# Substitutions in an antibody Fv modelled against a Holdemanella CPCC domain

A phenylalanine on a strand of the target, surrounded by side chains from both antibody chains, was the most distinctive residue of the site. The target was a cysteine-rich CPCC domain-containing protein from Holdemanella, possibly a single domain of it. All complexes were computed, and the binding outcomes drawn from them are predictions rather than measurements.

Target sequence: MCPVCGKYRFTGCGSFDICKFCGWEDDDLMEDNPDYSGGANDLSLNDFRKEYQKKIQENPNYKWIIEVDKKRK

Starting Fv: VH: EVKLVESGGGLVQPGGSRKLSCAASGFTSSLDDEAWVRQAPGKGPEWVAFISYNGKRKYYADTVTGRFTISRENAKNTLYLEMSSLRSEDTAMYYCARIPAGPGLGMLLYYWGQGTSVTVSS VL: DVVMTQTPLSLPVSLGDQASISCRSSQSLLDGQRNTNLHWYLQKPGQSPKLLIYKVSNRFSGVPDRFSGSGSGTDFTLKISRVEAEDLGVYFCSQRTGASYTFGGGTKLEIK

This is the structural model for those sequences.
């Protein structure tokens, strides 16, 4: 399960799949070391969790799906 | 500074086997992922294999799956590539690469060795 | 599979010219943190590739400011404002998706 949102099942630990709900990339180095930054994700796991909670508070229906391709004005 | 030195290349007949080694020295981290990248003459680099920092996750290019095995000995700071069922298409310079964990790096192939040549010819 | 396409294949220039090299990906390179894992390498004869630019526009340590990278999504450009003799070689773009990396076929920068 995605360690950020809990809504997406990865194929295994360290799959490097991207969670379709929150955008977390499944990197077991960063999941084993939740305050460590600089793996597949720029934010550490704990910081990514904080940013995700902010996004949910601002928009409870927030979903990550490559936001650049979906940001149409 | 990290230095990477590959060894174990050479001439091999089709269907043969080789084991490449990559010795790392200098400032290295126990959190570094590692990879092998090859380059055929006159062509762009081709990623071959990836191994996670703890050795638990291994990924291979489709072109080598089932024939090559990546491994590492962290106590010796050494990366390996076992190659079997070699084909002429495997002829290339083989580089090891080190992927440091650090802010903003995004699993970058940061350090490269000088390469060891593998030639598959009868 | 993400395919990286470079143009031109060969770029003859005079010293002091501006050079521009294009790289296109078969799909968008944005990740979940809005980062783009698009990098540029220079390979001189007899050497391994050397990192020049990472994540589109960040110059690697020791790389002169005459090198710059730009682009987004699928279209990326490396520019050299004033080509010097030490800049000659083959330039490669690359990308990462998961534990997989793909490279462009290269652009040879050469003095005519």

Numbering is sequential along each chain. In the starting model, that phenylalanine, target F16, lay against heavy F50, Y59 and M107 and light A99. Heavy L31 and Y53 covered target L29, while light R96 and K55 formed salt bridges with target E25 and D42, respectively. Each design was compared with the parent sequence, meaning the best one up to that point.

## Heavy Y53→K / heavy Y59→Q

In the heavy Y53→K / heavy Y59→Q variant, predicted recognition of the target was far poorer. In CDR-H2, heavy Y53 had rested on target L29 and hydrogen-bonded to target D32, while heavy Y59 had joined ring contact on target F16 with a hydrogen bond to the target G14 backbone. The variant could not be placed reliably, so its contacts were unknown. Flexible polar side chains were plausibly poor replacements for the rings.

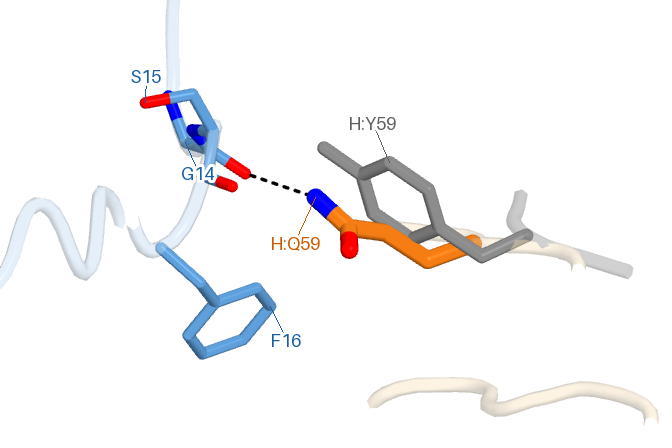
Heavy Y59→Q near target G14, S15 and F16, with the old side chain gray, the new one orange and target residues blue. Throughout, dashed lines are the polar contacts of just the one model drawn; the discussion ignores those that don't recur across predictions.

## Heavy Y59→L / heavy G106→R

Introducing heavy Y59→L / heavy G106→R was predicted to lower binding. Leucine lacked the hydroxyl that had reached the target G14 backbone. Heavy G106, in CDR-H3, had only grazed target G38 and G39, where arginine may have been too bulky. No dependable pose was available to test either explanation.

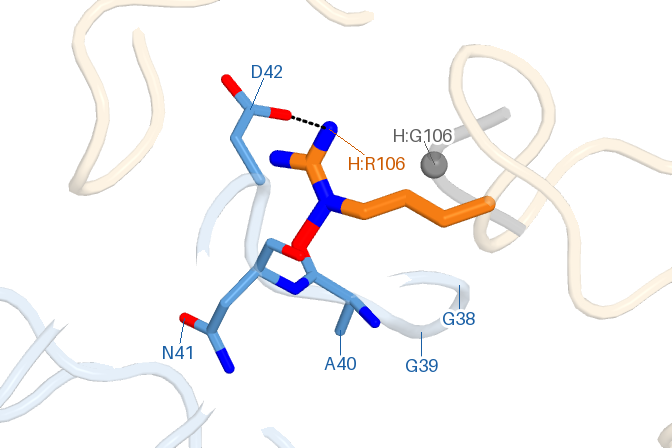
Heavy G106→R beside target G38 through D42.

## Heavy S52→N / light D31→T

After heavy S52→N / light D31→T, the binder showed a predicted gain in affinity and became the parent sequence. Heavy N52 came lightly against target D28, where serine had made no lasting contact. In CDR-L1, light D31 had brushed target A40 and W64, and threonine brushed only W64. Light Q33 lost its hydrogen bond to the target G23 backbone. These contacts did not explain the gain, although removing a negative charge near an acid-rich site may have helped.

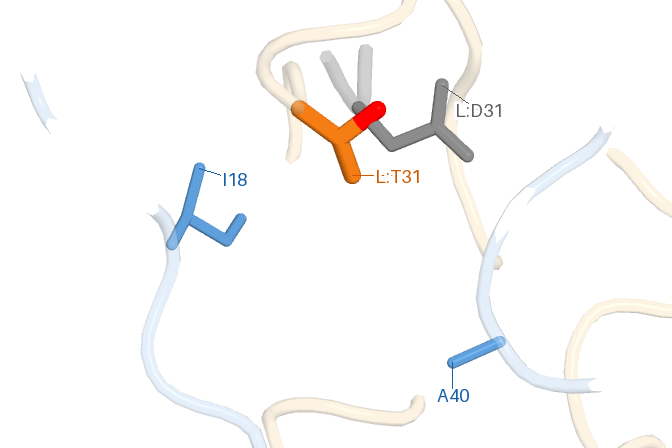
Light D31→T with target I18 and A40.

## Heavy R57→N / heavy M107→F

The heavy R57→N / heavy M107→F design was computed to bind much more weakly than the parent sequence. Heavy R57 had contacted target C13, hydrogen-bonded to its backbone and formed a salt bridge with target D28. Heavy M107, in CDR-H3, had lain against target F16 and A40. The variant's pose was too uncertain to interpret, but a rigid ring may not have fitted the space that flexible methionine occupied.

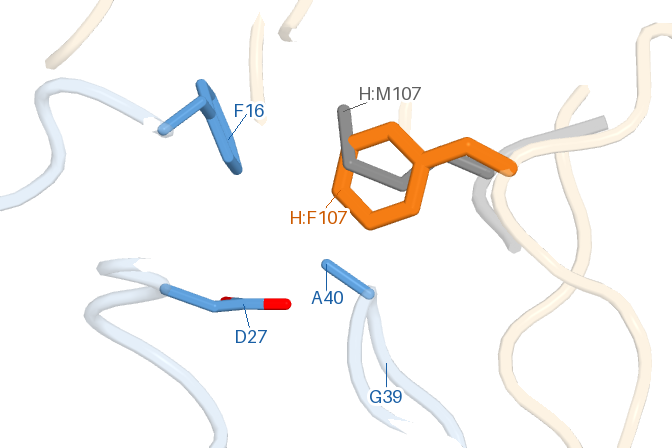
Heavy M107→F among target F16, D27, G39 and A40.

## Heavy G102→A / light T31→S

For heavy G102→A / light T31→S, the prediction was better binding, and both substitutions were carried forward. Light contact at heavy 102, in CDR-H3, moved from target S37, G38 and G39 to target Y36, G38 and G39. Light S31 skimmed target I18 as well as W64. Heavy A101 lost its contact with target Y36, and light N35 its hydrogen bond to target D42, so the contacts offered no clear reason for the gain.

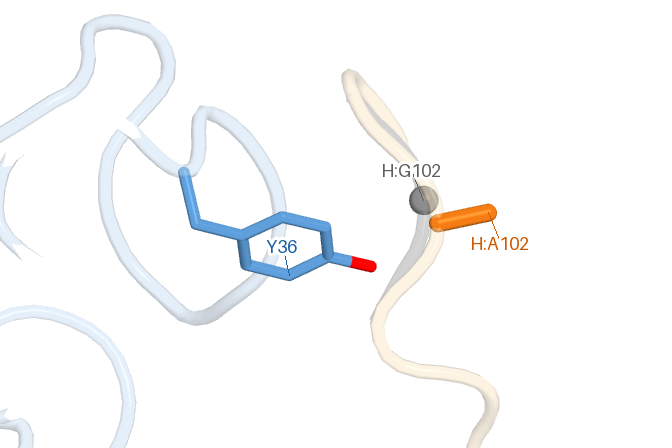
Heavy G102→A near target Y36.

## Heavy Y59→F / heavy G106→D

When introduced into this binder, heavy Y59→F / heavy G106→D impaired predicted binding. Phenylalanine kept ring contact with target S15 and F16 but could not hydrogen-bond to the target G14 backbone. Heavy R57 took over that bond and left target C13 and D28. Heavy D106 gained a hydrogen bond to the target G39 backbone, but brought negative charge to an acidic site. Either that charge or the missing hydroxyl could have been responsible.

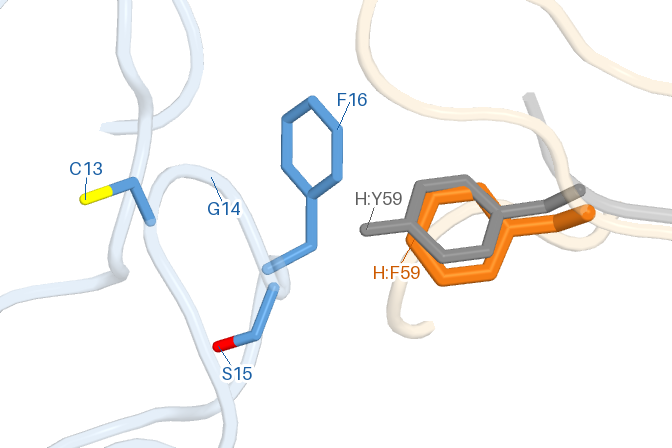
Heavy Y59→F alongside target C13, G14, S15 and F16.

## Light S31→L / light G32→L

In the light S31→L / light G32→L variant, predicted recognition was intact but no better, and the parent sequence was kept. Both original residues had lain loosely against target W64. Light L31 instead settled on target V68 and R72, light L32 grazed target I18, and light R34 reached target C22 and F48. CDR-L1 apparently accommodated the hydrophobic bulk by exchanging partners.

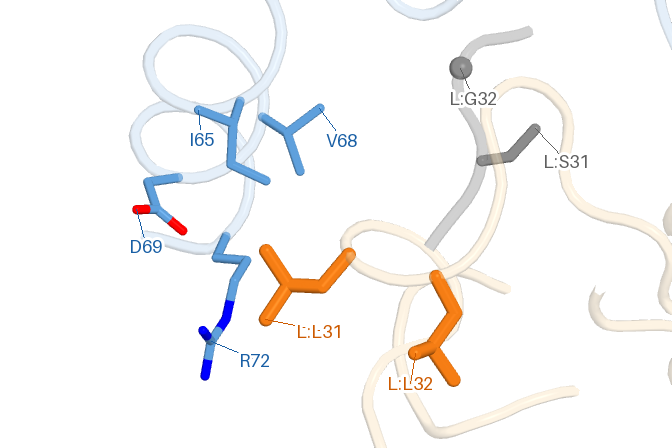
Light S31→L / light G32→L with target I65, V68, D69 and R72, the old binder laid onto the new pose.

## Heavy Y59→A / light K55→H

Introducing heavy Y59→A / light K55→H lowered predicted binding. Alanine was too short to reach target G14, S15 or F16. In CDR-L2, the shorter and mostly neutral histidine lost the salt bridge from light K55 to target D42. New hydrogen bonds from light N35 to target D42 and from the light S31 backbone to target W64 apparently did not compensate.

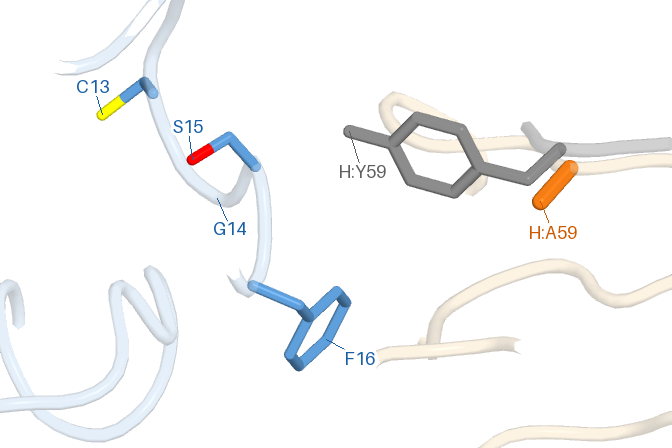
Heavy Y59→A opposite target C13, G14, S15 and F16.

## Heavy D33→Q / heavy A102→R

After heavy D33→Q / heavy A102→R, modelled affinity exceeded that of the parent sequence, which this design replaced. In CDR-H1, heavy Q33 reached target L29, whereas aspartate had made no stable contact. Heavy R102 only skimmed target S37 and G38. Heavy Y53 regained its hydrogen bond to target D32, and heavy A101 returned to target Y36 while losing a backbone hydrogen bond to target G39. Both substitutions made the binder more positive, which may have suited the acidic site, but their contributions were not separated.

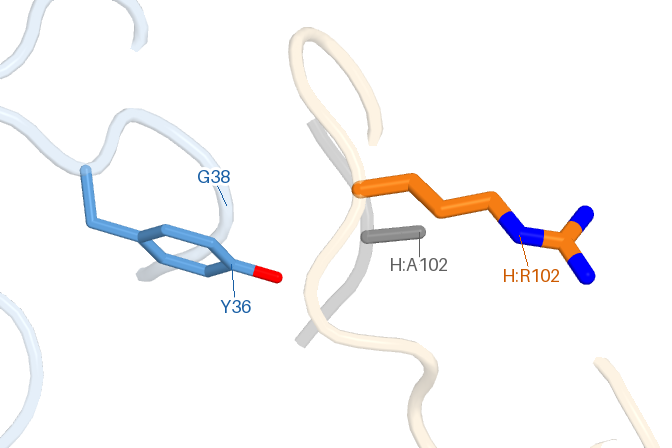
Heavy A102→R near target Y36 and G38.

## Heavy L31→R / heavy Y53→E

The heavy L31→R / heavy Y53→E design was predicted to bind far more weakly. Heavy R31, in CDR-H1, kept leucine's contacts with target L29 and Y36 and added a hydrogen bond to target N33. Heavy E53 still met target L29 but lost target D32, and heavy Q33 also left target L29. Replacing a hydrogen-bond donor with a carboxylate near target D32 was probably unfavorable, as may have been placing charges on a hydrophobic patch.

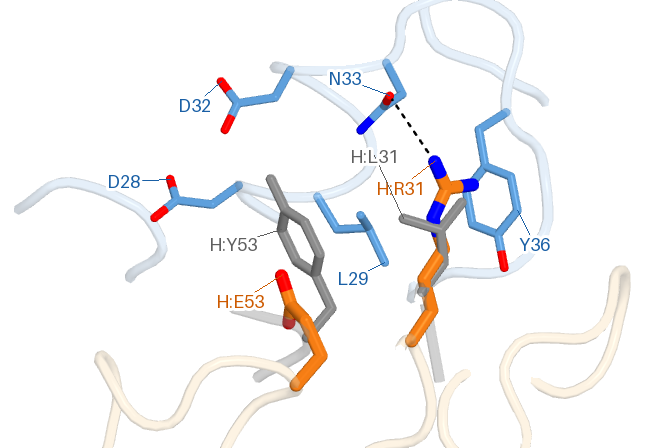
Heavy L31→R / heavy Y53→E with target D28, L29, D32, N33 and Y36.

## Heavy F50→I / light S31→G

For heavy F50→I / light S31→G, the prediction was worse binding. Isoleucine lost the contact that heavy F50, in CDR-H2, had made with target F16, while light G31 brushed target I18 and W64 as serine had. The binder shifted: heavy L31 gave up its packing on target L29 and Y36, and heavy Y53 its hydrogen bond to target D32, although other hydrogen bonds formed to target Y36 and G38. The phenyl ring may have helped seat the heavy chain.

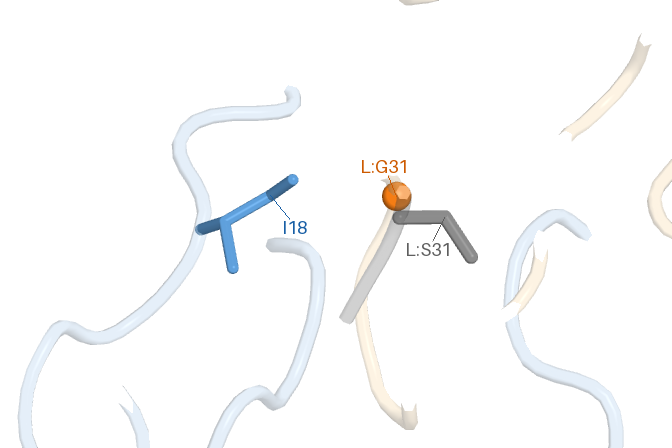
Light S31→G near target I18.

## Heavy R57→G / heavy P103→I

When introduced, heavy R57→G / heavy P103→I had no appreciable effect on predicted binding, and the parent sequence stayed. Glycine lost all of arginine's contacts with target C13, G14 and D28, and isoleucine lost the CDR-H3 proline's contact with target S37. The pose moved, and heavy G106 gained a backbone hydrogen bond to target G38. Heavy R57 thus appeared dispensable here, which pointed toward heavy M107→F as the likelier cause of the earlier large loss.

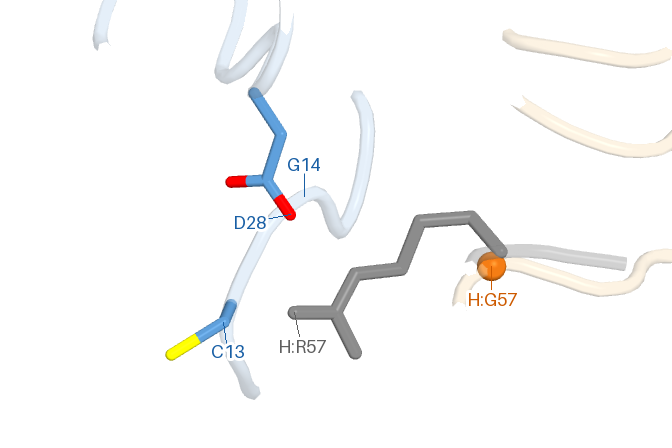
Heavy R57→G with target C13, G14 and D28.

## Heavy P103→Y / light A99→Y

In the heavy P103→Y / light A99→Y variant, modelled recognition was essentially unchanged, and neither substitution was retained. Heavy Y103 lost proline's contact with target S37, again suggesting that it mattered little. Light Y99, in CDR-L3, lay against target F16 as alanine had, so this side of F16 seemed to have room for a ring.

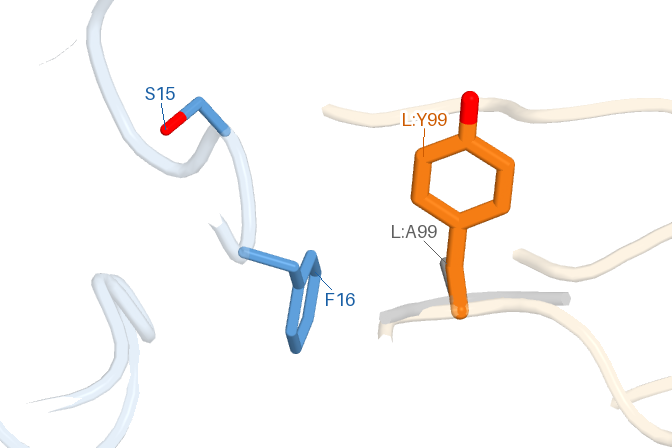
Light A99→Y beside target S15 and F16.

## Heavy F50→Y / light R96→F

Introducing heavy F50→Y / light R96→F was predicted to weaken binding. Heavy Y50 stayed on target F16. Light F96, in CDR-L3, also met F16 but gave up arginine's salt bridge to target E25 and its packing and hydrogen bond at target A40. Heavy Y59 lost contact with target F16. The ring probably could not replace the charge pairing, and the aromatic side chains may have crowded one another.

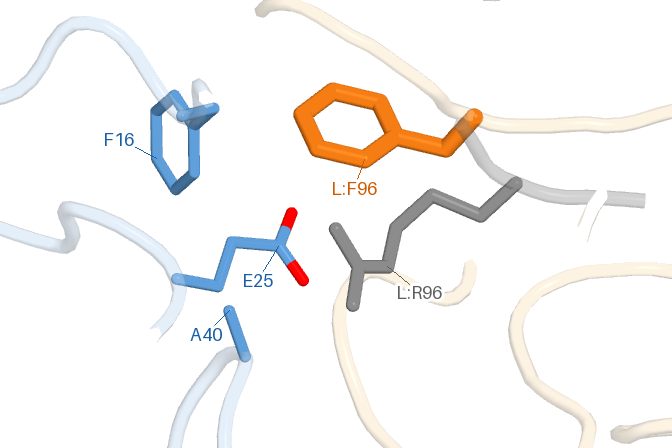
Light R96→F with target F16, E25 and A40.

## Heavy Y59→L / light L30→V

After heavy Y59→L / light L30→V, the binder showed a predicted loss in affinity. Heavy L59 kept contact with target F16 but lost the hydrogen bond to the target G14 backbone. As with phenylalanine at this position, heavy R57 moved to target G14 and left target C13 and D28, suggesting that the tyrosine hydroxyl organized this corner. In CDR-L1, the shorter light V30 only grazed target V68, against which leucine had packed.

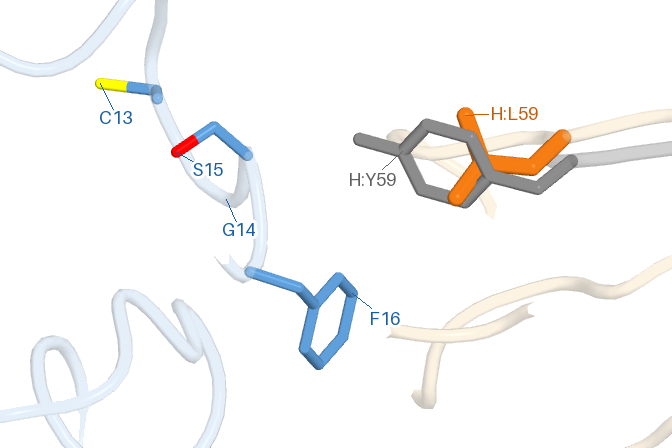
Heavy Y59→L next to target C13, G14, S15 and F16.

## Heavy P103→S / heavy M107→S

The heavy P103→S / heavy M107→S design was computed to bind much more weakly. Heavy S103 preserved the contact with target S37, but heavy S107 reached neither target F16 nor A40, and light R96 lost its salt bridge to target E25. Because other replacements of heavy P103 had been tolerated, the space left by methionine was the more probable cause.

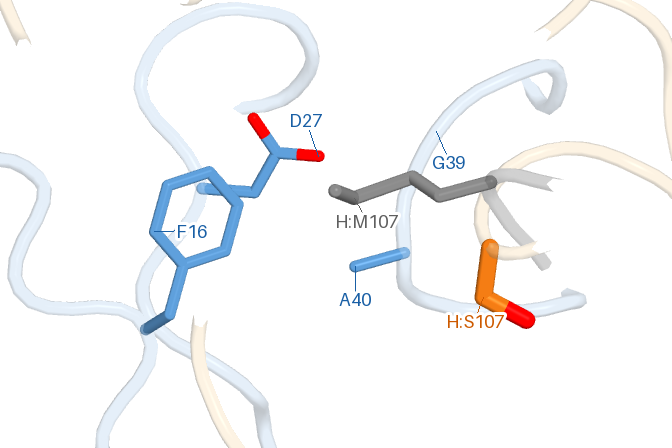
Heavy M107→S among target F16, D27, G39 and A40.

## Heavy Y53→S / heavy Y59→N

For heavy Y53→S / heavy Y59→N, the prediction was poorer binding. Heavy S53 lost target D32 and scarcely reached target L29, while heavy N59 held neither target G14 nor F16. Neighboring contacts also lapsed: heavy L31 with target L29, heavy F50 with target F16, and heavy R57 with target C13. Small polar side chains apparently lacked the reach and surface of the tyrosines.

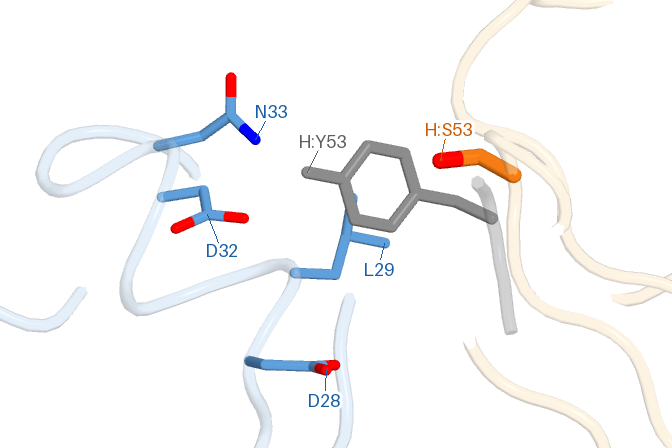
Heavy Y53→S with target D28, L29, D32 and N33.

## The resulting binder and the preferences of the site

The best design differed from the start by heavy D33→Q / heavy S52→N / heavy G102→R / light D31→S. Its predicted binding was far better than that of the starting Fv, and its interface was modelled with moderate confidence.

Final Fv: VH: EVKLVESGGGLVQPGGSRKLSCAASGFTSSLDQEAWVRQAPGKGPEWVAFINYNGKRKYYADTVTGRFTISRENAKNTLYLEMSSLRSEDTAMYYCARIPARPGLGMLLYYWGQGTSVTVSS VL: DVVMTQTPLSLPVSLGDQASISCRSSQSLLSGQRNTNLHWYLQKPGQSPKLLIYKVSNRFSGVPDRFSGSGSGTDFTLKISRVEAEDLGVYFCSQRTGASYTFGGGTKLEIK

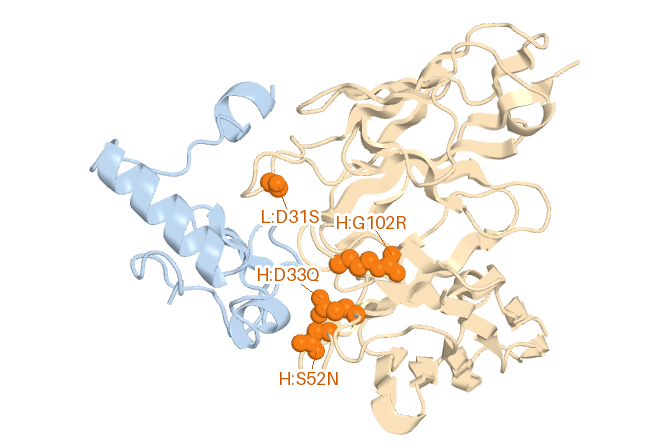
The whole final complex, with the target pale blue, the binder pale orange and side chains that differ from the start as orange spheres.

Substitutions were always made in pairs, so preferences at single positions are inferences. The predictions favored surrounding target F16 with phenylalanine at heavy 50, tyrosine at heavy 59 and a flexible hydrophobic methionine at heavy 107. Tyrosine at heavy 53, like that at heavy 59, supplied both a ring and a hydrogen-bond donor, serving target L29 and D32 beside the hydrophobic heavy L31. Positive side chains at light 96 and light 55 were favored opposite target E25 and D42.

Predicted gains came at the margins, with neutral polar residues at heavy 33, heavy 52 and light 31 and arginine at heavy 102. Heavy 57, heavy 103, light 32 and light 99 each accepted a very different side chain in at least one design. The predictions disfavored replacing either CDR-H2 tyrosine, changing heavy M107 to a ring or a small polar residue, putting a charged side chain at heavy 106, removing the light-chain salt bridges, and adding carboxylates near the target's acidic residues.